User: How can an antibody grip a site that mixes positive and negative charges with exposed backbone and small nonpolar patches? The target is single-stranded DNA-binding protein from Synechococcales.

Target: MTASITLVGRAATPLAAVFYESGSVRVTFAVTINRRRFGGPSEPFFLELWGKPAQRAHDEVQLGALIGVVGDLRMQDGKPWILVDRLEVLCAPCSDAAEVA

Starting Fv: VH: EVQLQESGPSLVKPSQTLSLTCSVTGDSVSSGAFSWIRKFPGNKLEYMGYISKKGVTIYHPSLKSRISITRDTSKNQHYLQLSSVTTEDTATYYCANEGDGYWGEGTLVTVSA VL: DIVLTQSPATLSVTPGDSVSLSCRASQSVNDYLHWYQQKSHESPRLLIKYATTLESGIPSRFSGSGSGTDFTLSINSVETEDFGMYFCQQDISNIDTFGGGTKLEIK

A model of the two together, with the target as the first chain:
């Protein structure tokens, strides 16, 4: 059983890529969403991408970038994973300290 | 506006190495990801391979032993080498930018004795 | 490899007709299906990306539909500049594949 999910969040870890002899590419990383109204730190979602979309994400997504994600949510080893269908970079990370405030 | 231009020999002999250059020009020069695609007689298209923005290459499995895609970012050029060619490698060769879907004009390469 | 099968191979129409071109994938490509036009002596031109999204600068008479394995490019009221080759491309796997093309020609 899977659930469709759409979320907007920030890349919370560097993107990890594994390149297979078959030519397949798997990319994983975490995204967090801001839950300001609840006052606590965002809980991470773990993202998994395959194929050419994974290669593009590995090229384009920087740590802290704002991204939009559509995919299938599933529990793997007790953690929420999204098998990503589509990912779009909405905003590059804010430049250095100017965005800390 | 970005333009892509393929260049290289139009005639190559069997068993030689085919070498092509893709030059990127225009208002905004991209160091993005690039691919090589060929169109055989009869209009069949084959995606040959890709070089990512970070320099990672991915090749069609049937070509993996004969193909090399490289780049020189200081010259805004990408290169295709295909070794041990046969007449079955006769095709129009295109380079393309992966990010925006722009293709070059293509260059016909004939492999003939 | 993911096989893309386009039909029909040739479509003969009169300007003003509305047409639909089919692309069928051998396995799901989700919405990673793109449509290109190639006129004689020109570079291929991206028309539709991600099955349904019209590329900037492309006339609104072009539209795309479908997901998964069955995709359609529609041209509402064909104009004389629309004649040429149309092909679909998938990029969900590491190695793209292309359809065999549909030639749109004047009747």
């Amino acid at each position: 059983m899977t659930a469709s999910i759409t979320l907007v969040g920030r890349a919370a870890t560097p993107l990890a890529a594994v390149f297979y002899e078959s030519g397949s590419v798997r990319v994983t990383f975490a995204v967090t969403i801001n839950r300001r109204r609840f006052g606590g730190p965002s809980e991470p979602f773990f993202l998994e991408l395959w194929g050419k979309p994974a290669q593009r994400a590995h090229d384009e997504v920087q740590l802290g970038a704002l991204i939009g994600v559509v995919g299938d949510l599933r529990m793997q080893d007790g953690k929420p994973w999204i098998l990503v269908d589509r990912l779009e970079v909405l905003c590059a990370p804010c430049s250095d300290a100017a965005e800390v405030a | 506006e970005v333009q892509l231009q393929e260049s290289g020999p139009s005639l190559v002999k069997p068993s030689q190495t085919l070498s092509l250059t893709c030059s990127v020009t225009g208002d905004s020069v991209s160091s993005g990801a690039f691919s090589w695609i060929r169109k055989f007689p009869g209009n069949k298209l084959e995606y040959m391979g890709y070089i990512s923005k970070k320099g990672v290459t991915i090749y069609h499995p049937s070509l993996k032993s004969r193909i090399s895609i490289t780049r020189d970012t200081s010259k805004n050029q990408h290169y295709l080498q295909l070794s041990s060619v046969t007449t079955e490698d006769t095709a129009t060769y295109y380079c393309a930018n992966e990010g925006d879907g722009y293709w070059g004009e293509g260059t016909l390469v004939t492999v003939s004795a | 490899d993911i096989v893309l099968t386009q039909s029909p191979a040739t479509l003969s129409v009169t300007p003003g007709d509305s047409v639909s071109l089919s692309c069928r994938a051998s396995q799901s490509v989700n919405d990673y299906l793109h449509w290109y036009q190639q006129k004689s002596h020109e570079s291929p031109r991206l028309l539709i990306k991600y099955a349904t999204t019209l590329e900037s600068g492309i006339p609104s008479r072009f539209s795309g539909s479908g997901s998964g394995t069955d995709f359609t490019l529609s041209i509402n009221s064909v104009e004389t500049e629309d004649f040429g080759m149309y092909f679909c491309q998938q990029d969900i796997s590491n190695i793209d594949t292309f359809g065999g093309g549909t030639k749109l020609e004047i009747k």

Expert: It must repay the cost of displacing water from polar groups while fitting the surface. All structures and binding outcomes here are computed, not measured. HC and LC mark the antibody's heavy and light chains, each numbered sequentially; unprefixed residues are the target's.

User: How does LC Asn94Thr change binding?

Expert: It boosts predicted binding and becomes the current lead. This CDR-L3 position keeps its hydrogen bond to the Gly23 backbone and its contact with Gly51, while packing shifts from Gly23 and Ser24 to Val25. Threonine's methyl group probably suits that nonpolar neighbour. LC Ile92 also gains a backbone hydrogen bond with Lys52.

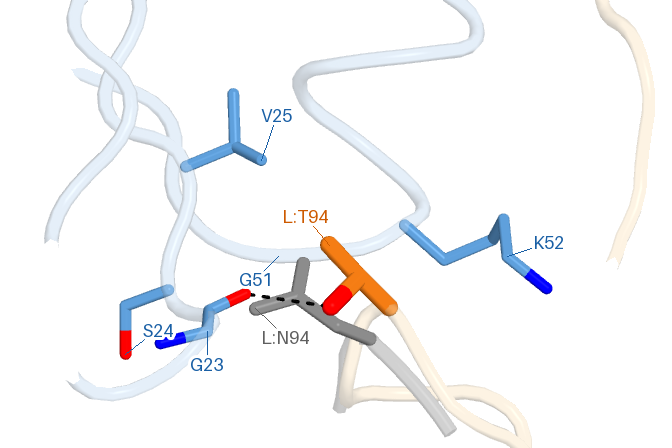
LC Asn94Thr is shown near Gly23, Val25 and Gly51, with the old side chain gray, the new orange and target residues blue. Dashes in these pictures mark polar contacts in a single prediction; the text goes by what most predictions agree on, which may be fewer bonds.

User: What does HC Ser52Thr + LC Asp31Met + LC Asp91Ser do?

Expert: It greatly impairs predicted binding. The original residues hydrogen-bond to Asp59 and form salt bridges with Arg86 and Arg56, respectively. The variant cannot be placed reliably, so blaming the lost charge pairs is an inference.

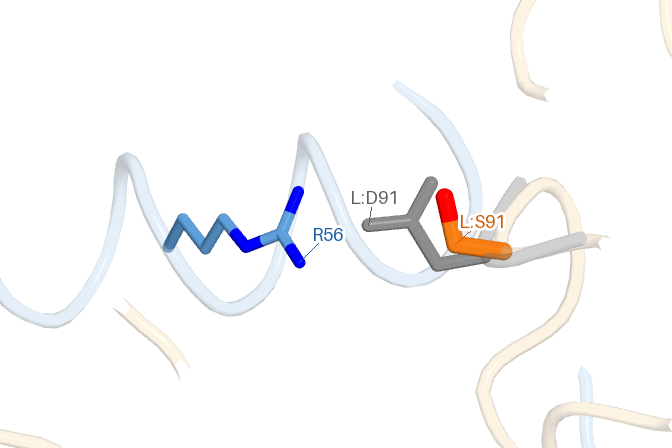
LC Asp91Ser is overlaid on the earlier design's pose beside Arg56.

User: What happens to the interaction with HC Tyr50Ile + HC Glu98Asp?

Expert: It is predicted to tighten, making this the current lead. Isoleucine only grazes Lys52 and Gln55, where tyrosine rested, while the shorter aspartate keeps salt bridges to Lys52 and Arg56. Smaller side chains may let neighbours settle closer, since HC Ser52 now meets Gln55 and HC Lys54 lies against His58.

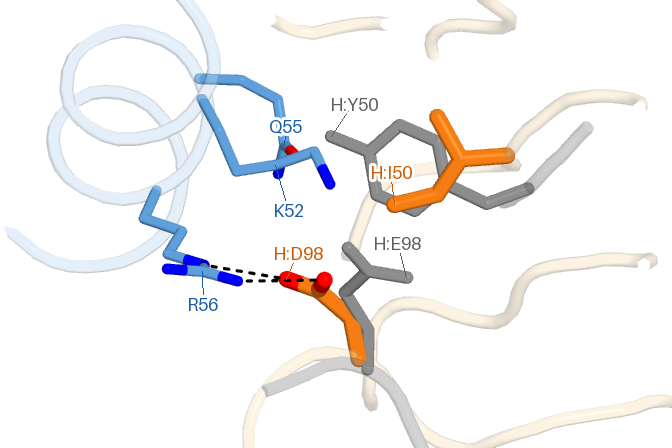
HC Tyr50Ile + HC Glu98Asp appears with Lys52, Gln55 and Arg56.

User: Which way does binding move with LC Tyr32Leu + LC Thr94Asn?

Expert: Sharply downward in the prediction, with no dependable binding geometry. Leucine cannot reproduce tyrosine's hydrogen bond to the Asp85 backbone or its ring against Pro53, and asparagine reverses the earlier gain at Val25. Both may contribute.

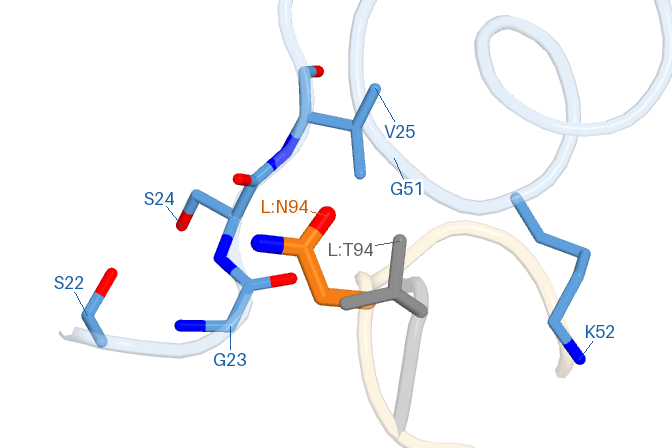
LC Thr94Asn is overlaid on the earlier design's pose near Gly23, Val25 and Gly51.

User: How does HC Ser31Gly + HC Ile58Val + LC Ile92Lys compare with the current lead?

Expert: It probably matches it in predicted binding and is not kept. HC position 31 makes no lasting contact either way, valine still covers Phe19 and Gly23, and LC position 92 bonds to Lys52 through its backbone, which lysine preserves.

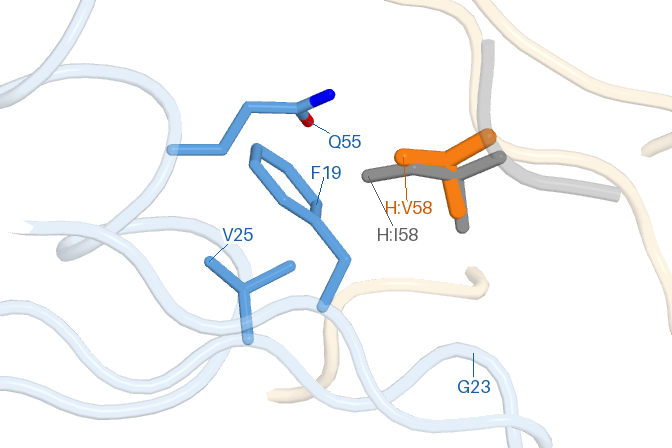
HC Ile58Val is shown with Phe19 and Gly23.

User: How does HC Lys54His + HC Ile58Ser + LC Thr94Leu affect recognition?

Expert: Predicted recognition suffers. Histidine retains the His58 contacts but loses a backbone hydrogen bond to Asp59. Serine gives up packing against Phe19 and Gly23, and leucine touches more residues but cannot hydrogen-bond to Gly23. Their individual costs are not separated here.

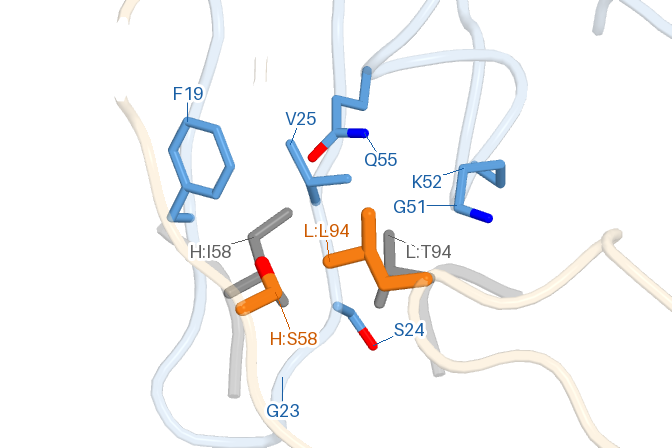
HC Ile58Ser + LC Thr94Leu appears near Phe19, Gly23 and Val25.

User: How does HC Val56Ile change binding?

Expert: It leaves predicted binding as is, so the current lead stays. Both side chains rest against Phe19, and the extra carbon reaches no new partner.

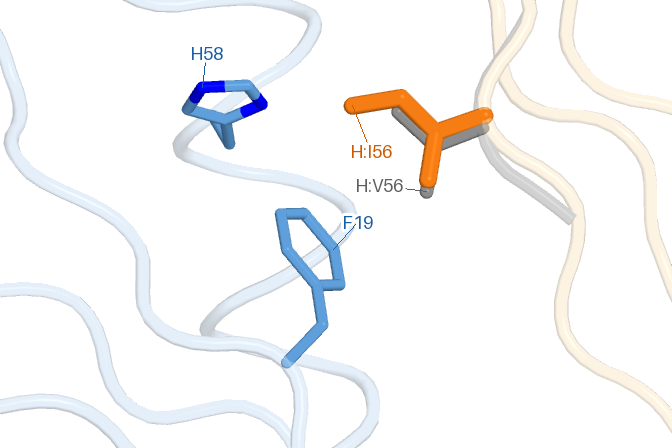
HC Val56Ile is shown with Phe19 and His58.

User: What does HC Val56Ile + LC Asn30Ile + LC Ile92Lys do?

Expert: It enhances predicted binding, and all three substitutions enter the current lead. In CDR-L1, LC position 30 trades a hydrogen bond to Asp85 for packing against it, while the other two keep their Phe19 and Lys52 contacts. Those two appeared in neutral designs, which suggests LC Asn30Ile matters, but a combined effect remains possible.

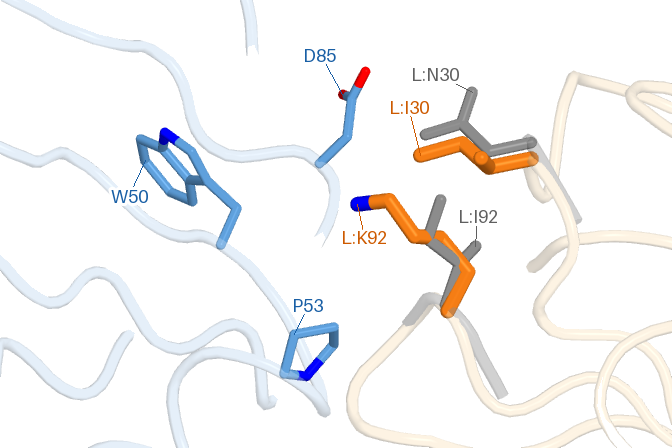
LC Asn30Ile + LC Ile92Lys appears with Trp50, Pro53 and Asp85.

User: What happens to the interaction with HC Ala33Asn + HC Asp98Leu + HC Gly99Trp?

Expert: It is predicted to loosen greatly. Leucine removes the CDR-H3 salt bridges to Lys52 and Arg56, tryptophan presses against both and Gln55, and asparagine only brushes Asp59. Nonpolar bulk is probably a poor replacement for an acid beside these positive charges.

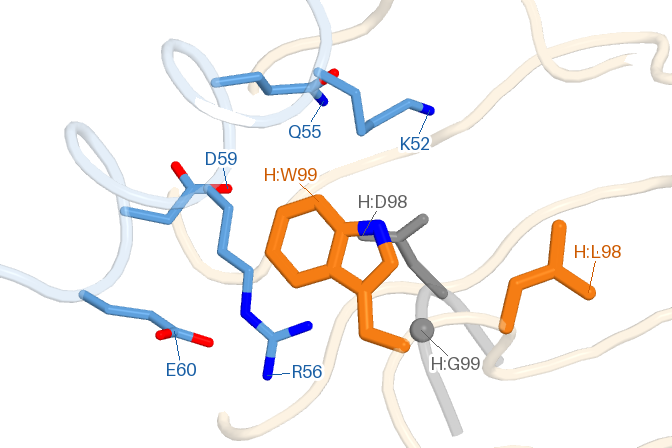
HC Asp98Leu + HC Gly99Trp is shown with Lys52, Gln55 and Arg56.

User: Where does binding move with HC Gly32His + HC Asp98Glu + LC Asp96Ser?

Expert: Nowhere; predicted binding stays flat and the current lead stands. HC position 32 still makes no lasting contact, glutamate pairs with Lys52 but no longer Arg56, and serine forfeits a salt bridge to Lys52. Each target charge retains an acidic partner, counting LC Asp91, which may explain the tolerance.

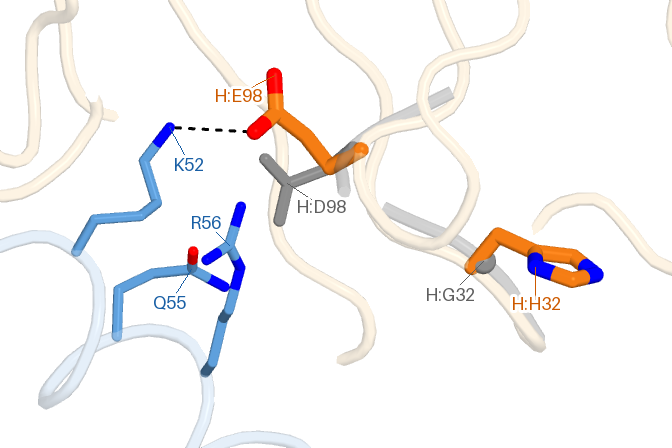
HC Gly32His + HC Asp98Glu appears with Lys52, Gln55 and Arg56.

User: How does HC Ser52Tyr compare with the current lead?

Expert: It is expected to bind about equally and is not adopted. A hydrogen bond to Asp59 gives way to packing against Gln55 and Asp59. Gains and losses elsewhere appear to cancel too.

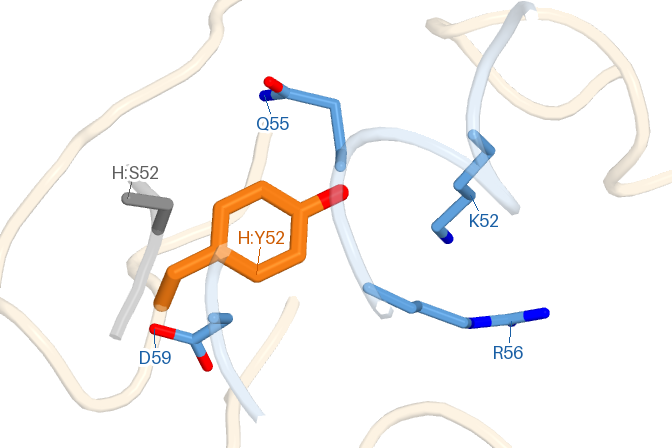
HC Ser52Tyr is shown near Gln55 and Asp59.

User: How does LC Thr94Leu alone affect recognition?

Expert: Recognition suffers in the prediction. Leucine keeps Val25 and reaches Gln55, but loses the Gly23 hydrogen bond and Gly51 contact. HC Ile56 and HC Ile58 also leave Phe19, suggesting that the added bulk shifts the antibody.

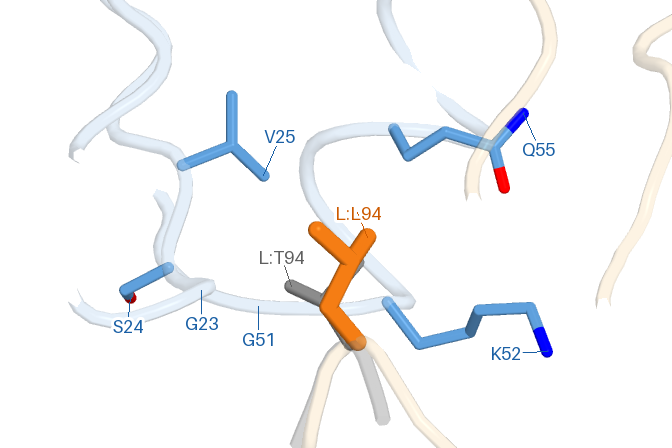
LC Thr94Leu appears with Gly23, Val25, Gly51 and Gln55.

User: How does LC Thr94Ser change binding?

Expert: It leaves predicted binding as is, and threonine stays. Serine keeps the Gly23 bond and Gly51 contact, and replaces Val25 packing with a hydrogen bond to that residue's backbone. A small hydroxyl-bearing residue seems to fit either way.

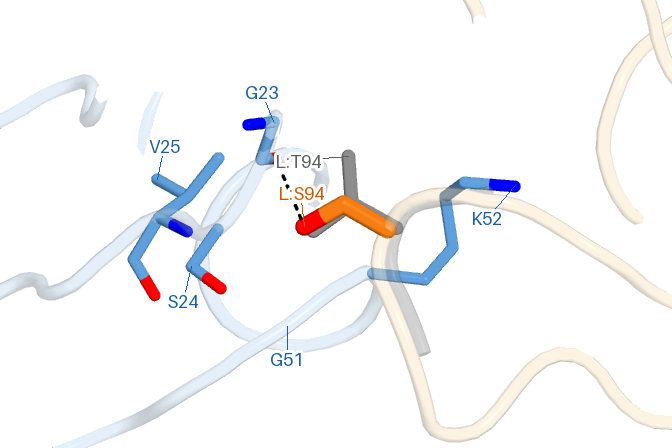
LC Thr94Ser is shown with Gly23, Val25 and Gly51.

User: What does LC Tyr50His do?

Expert: It leaves predicted binding unchanged and is not carried forward. Either ring at this CDR-L2 position lies against Arg86, so the smaller one apparently suffices.

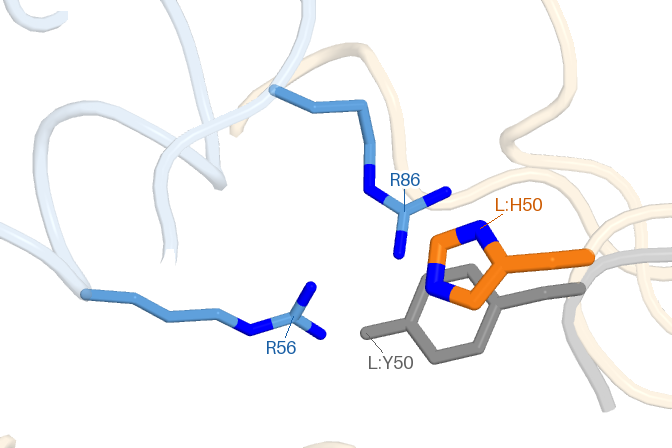
LC Tyr50His appears with Arg56 and Arg86.

User: What happens to the interaction with HC Lys54Ser + HC Ile56Val + HC Asp98Glu?

Expert: The modelled interaction loosens greatly. Serine hydrogen-bonds to Asp59 but abandons His58, valine loses Phe19, and glutamate keeps both salt bridges. Valine and glutamate were tolerated earlier, so losing lysine's hold on His58 is a plausible cause, though no design isolates it.

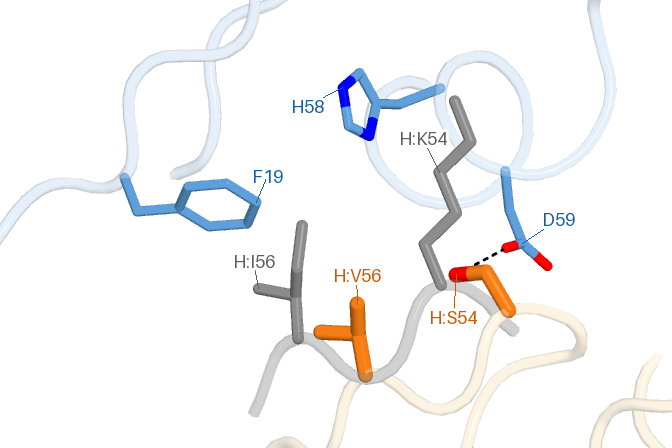
HC Lys54Ser + HC Ile56Val is shown with Phe19, His58 and Asp59.

User: Which way does binding move with LC Tyr32Met + LC Asp91Trp?

Expert: Downward, by prediction. Methionine still touches Pro53 but loses the hydrogen bond to the Asp85 backbone. Tryptophan replaces the Arg56 salt bridge with packing against Lys52 and Arg56, which apparently cannot repay the polar losses.

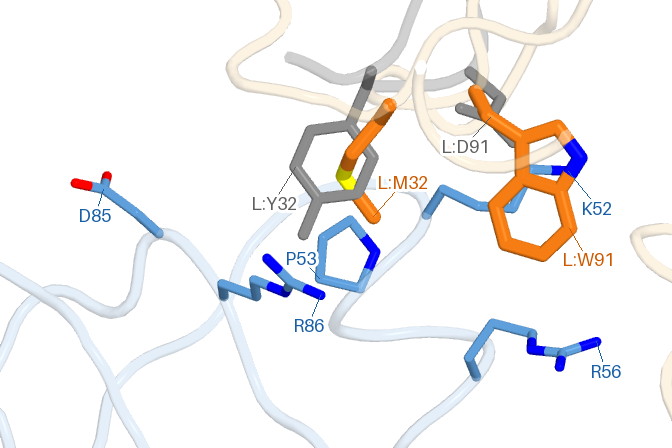
LC Tyr32Met + LC Asp91Trp appears with Lys52, Pro53, Arg56 and Asp85.

User: Which design is best overall?

Expert: HC Tyr50Ile + HC Val56Ile + HC Glu98Asp + LC Asn30Ile + LC Ile92Lys + LC Asn94Thr is predicted to bind far better than the start, with a confidently modelled interface.

Final Fv: VH: EVQLQESGPSLVKPSQTLSLTCSVTGDSVSSGAFSWIRKFPGNKLEYMGIISKKGITIYHPSLKSRISITRDTSKNQHYLQLSSVTTEDTATYYCANDGDGYWGEGTLVTVSA VL: DIVLTQSPATLSVTPGDSVSLSCRASQSVIDYLHWYQQKSHESPRLLIKYATTLESGIPSRFSGSGSGTDFTLSINSVETEDFGMYFCQQDKSTIDTFGGGTKLEIK

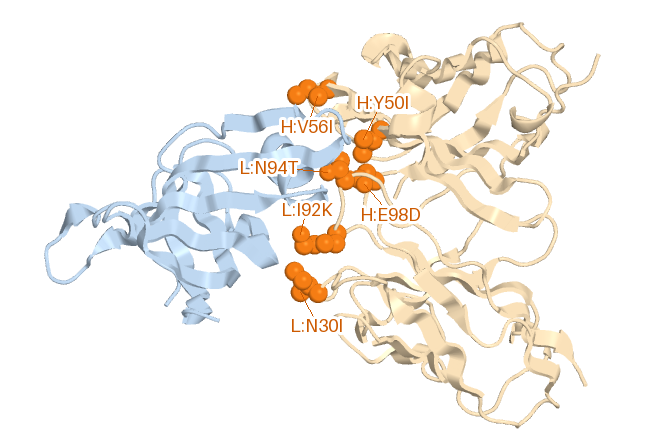
The whole complex shows the target in pale blue, the binder in pale orange and the substituted side chains as orange spheres.

User: What does this target want from a binder?

Expert: The predictions favor acids facing its positive charges: HC Asp98, LC Asp91 and LC Asp96 around Lys52 and Arg56, and LC Asp31 at Arg86. HC Lys53 and HC Lys54 hold the helical stretch from His58 to Glu60. Branched nonpolar residues suit HC positions 56 and 58 over Phe19, and possibly LC position 30. LC position 94 needs a small hydroxyl-bearing side chain for the Gly23 backbone, while LC Tyr32 offers a ring to Pro53 and a hydrogen bond to Asp85.

They disfavor leucine at LC position 94. With less certainty, because the substitutions came in groups, they also argue against replacing LC Tyr32 or HC Lys54, or exchanging the acids at HC position 98 and LC position 91 for uncharged side chains.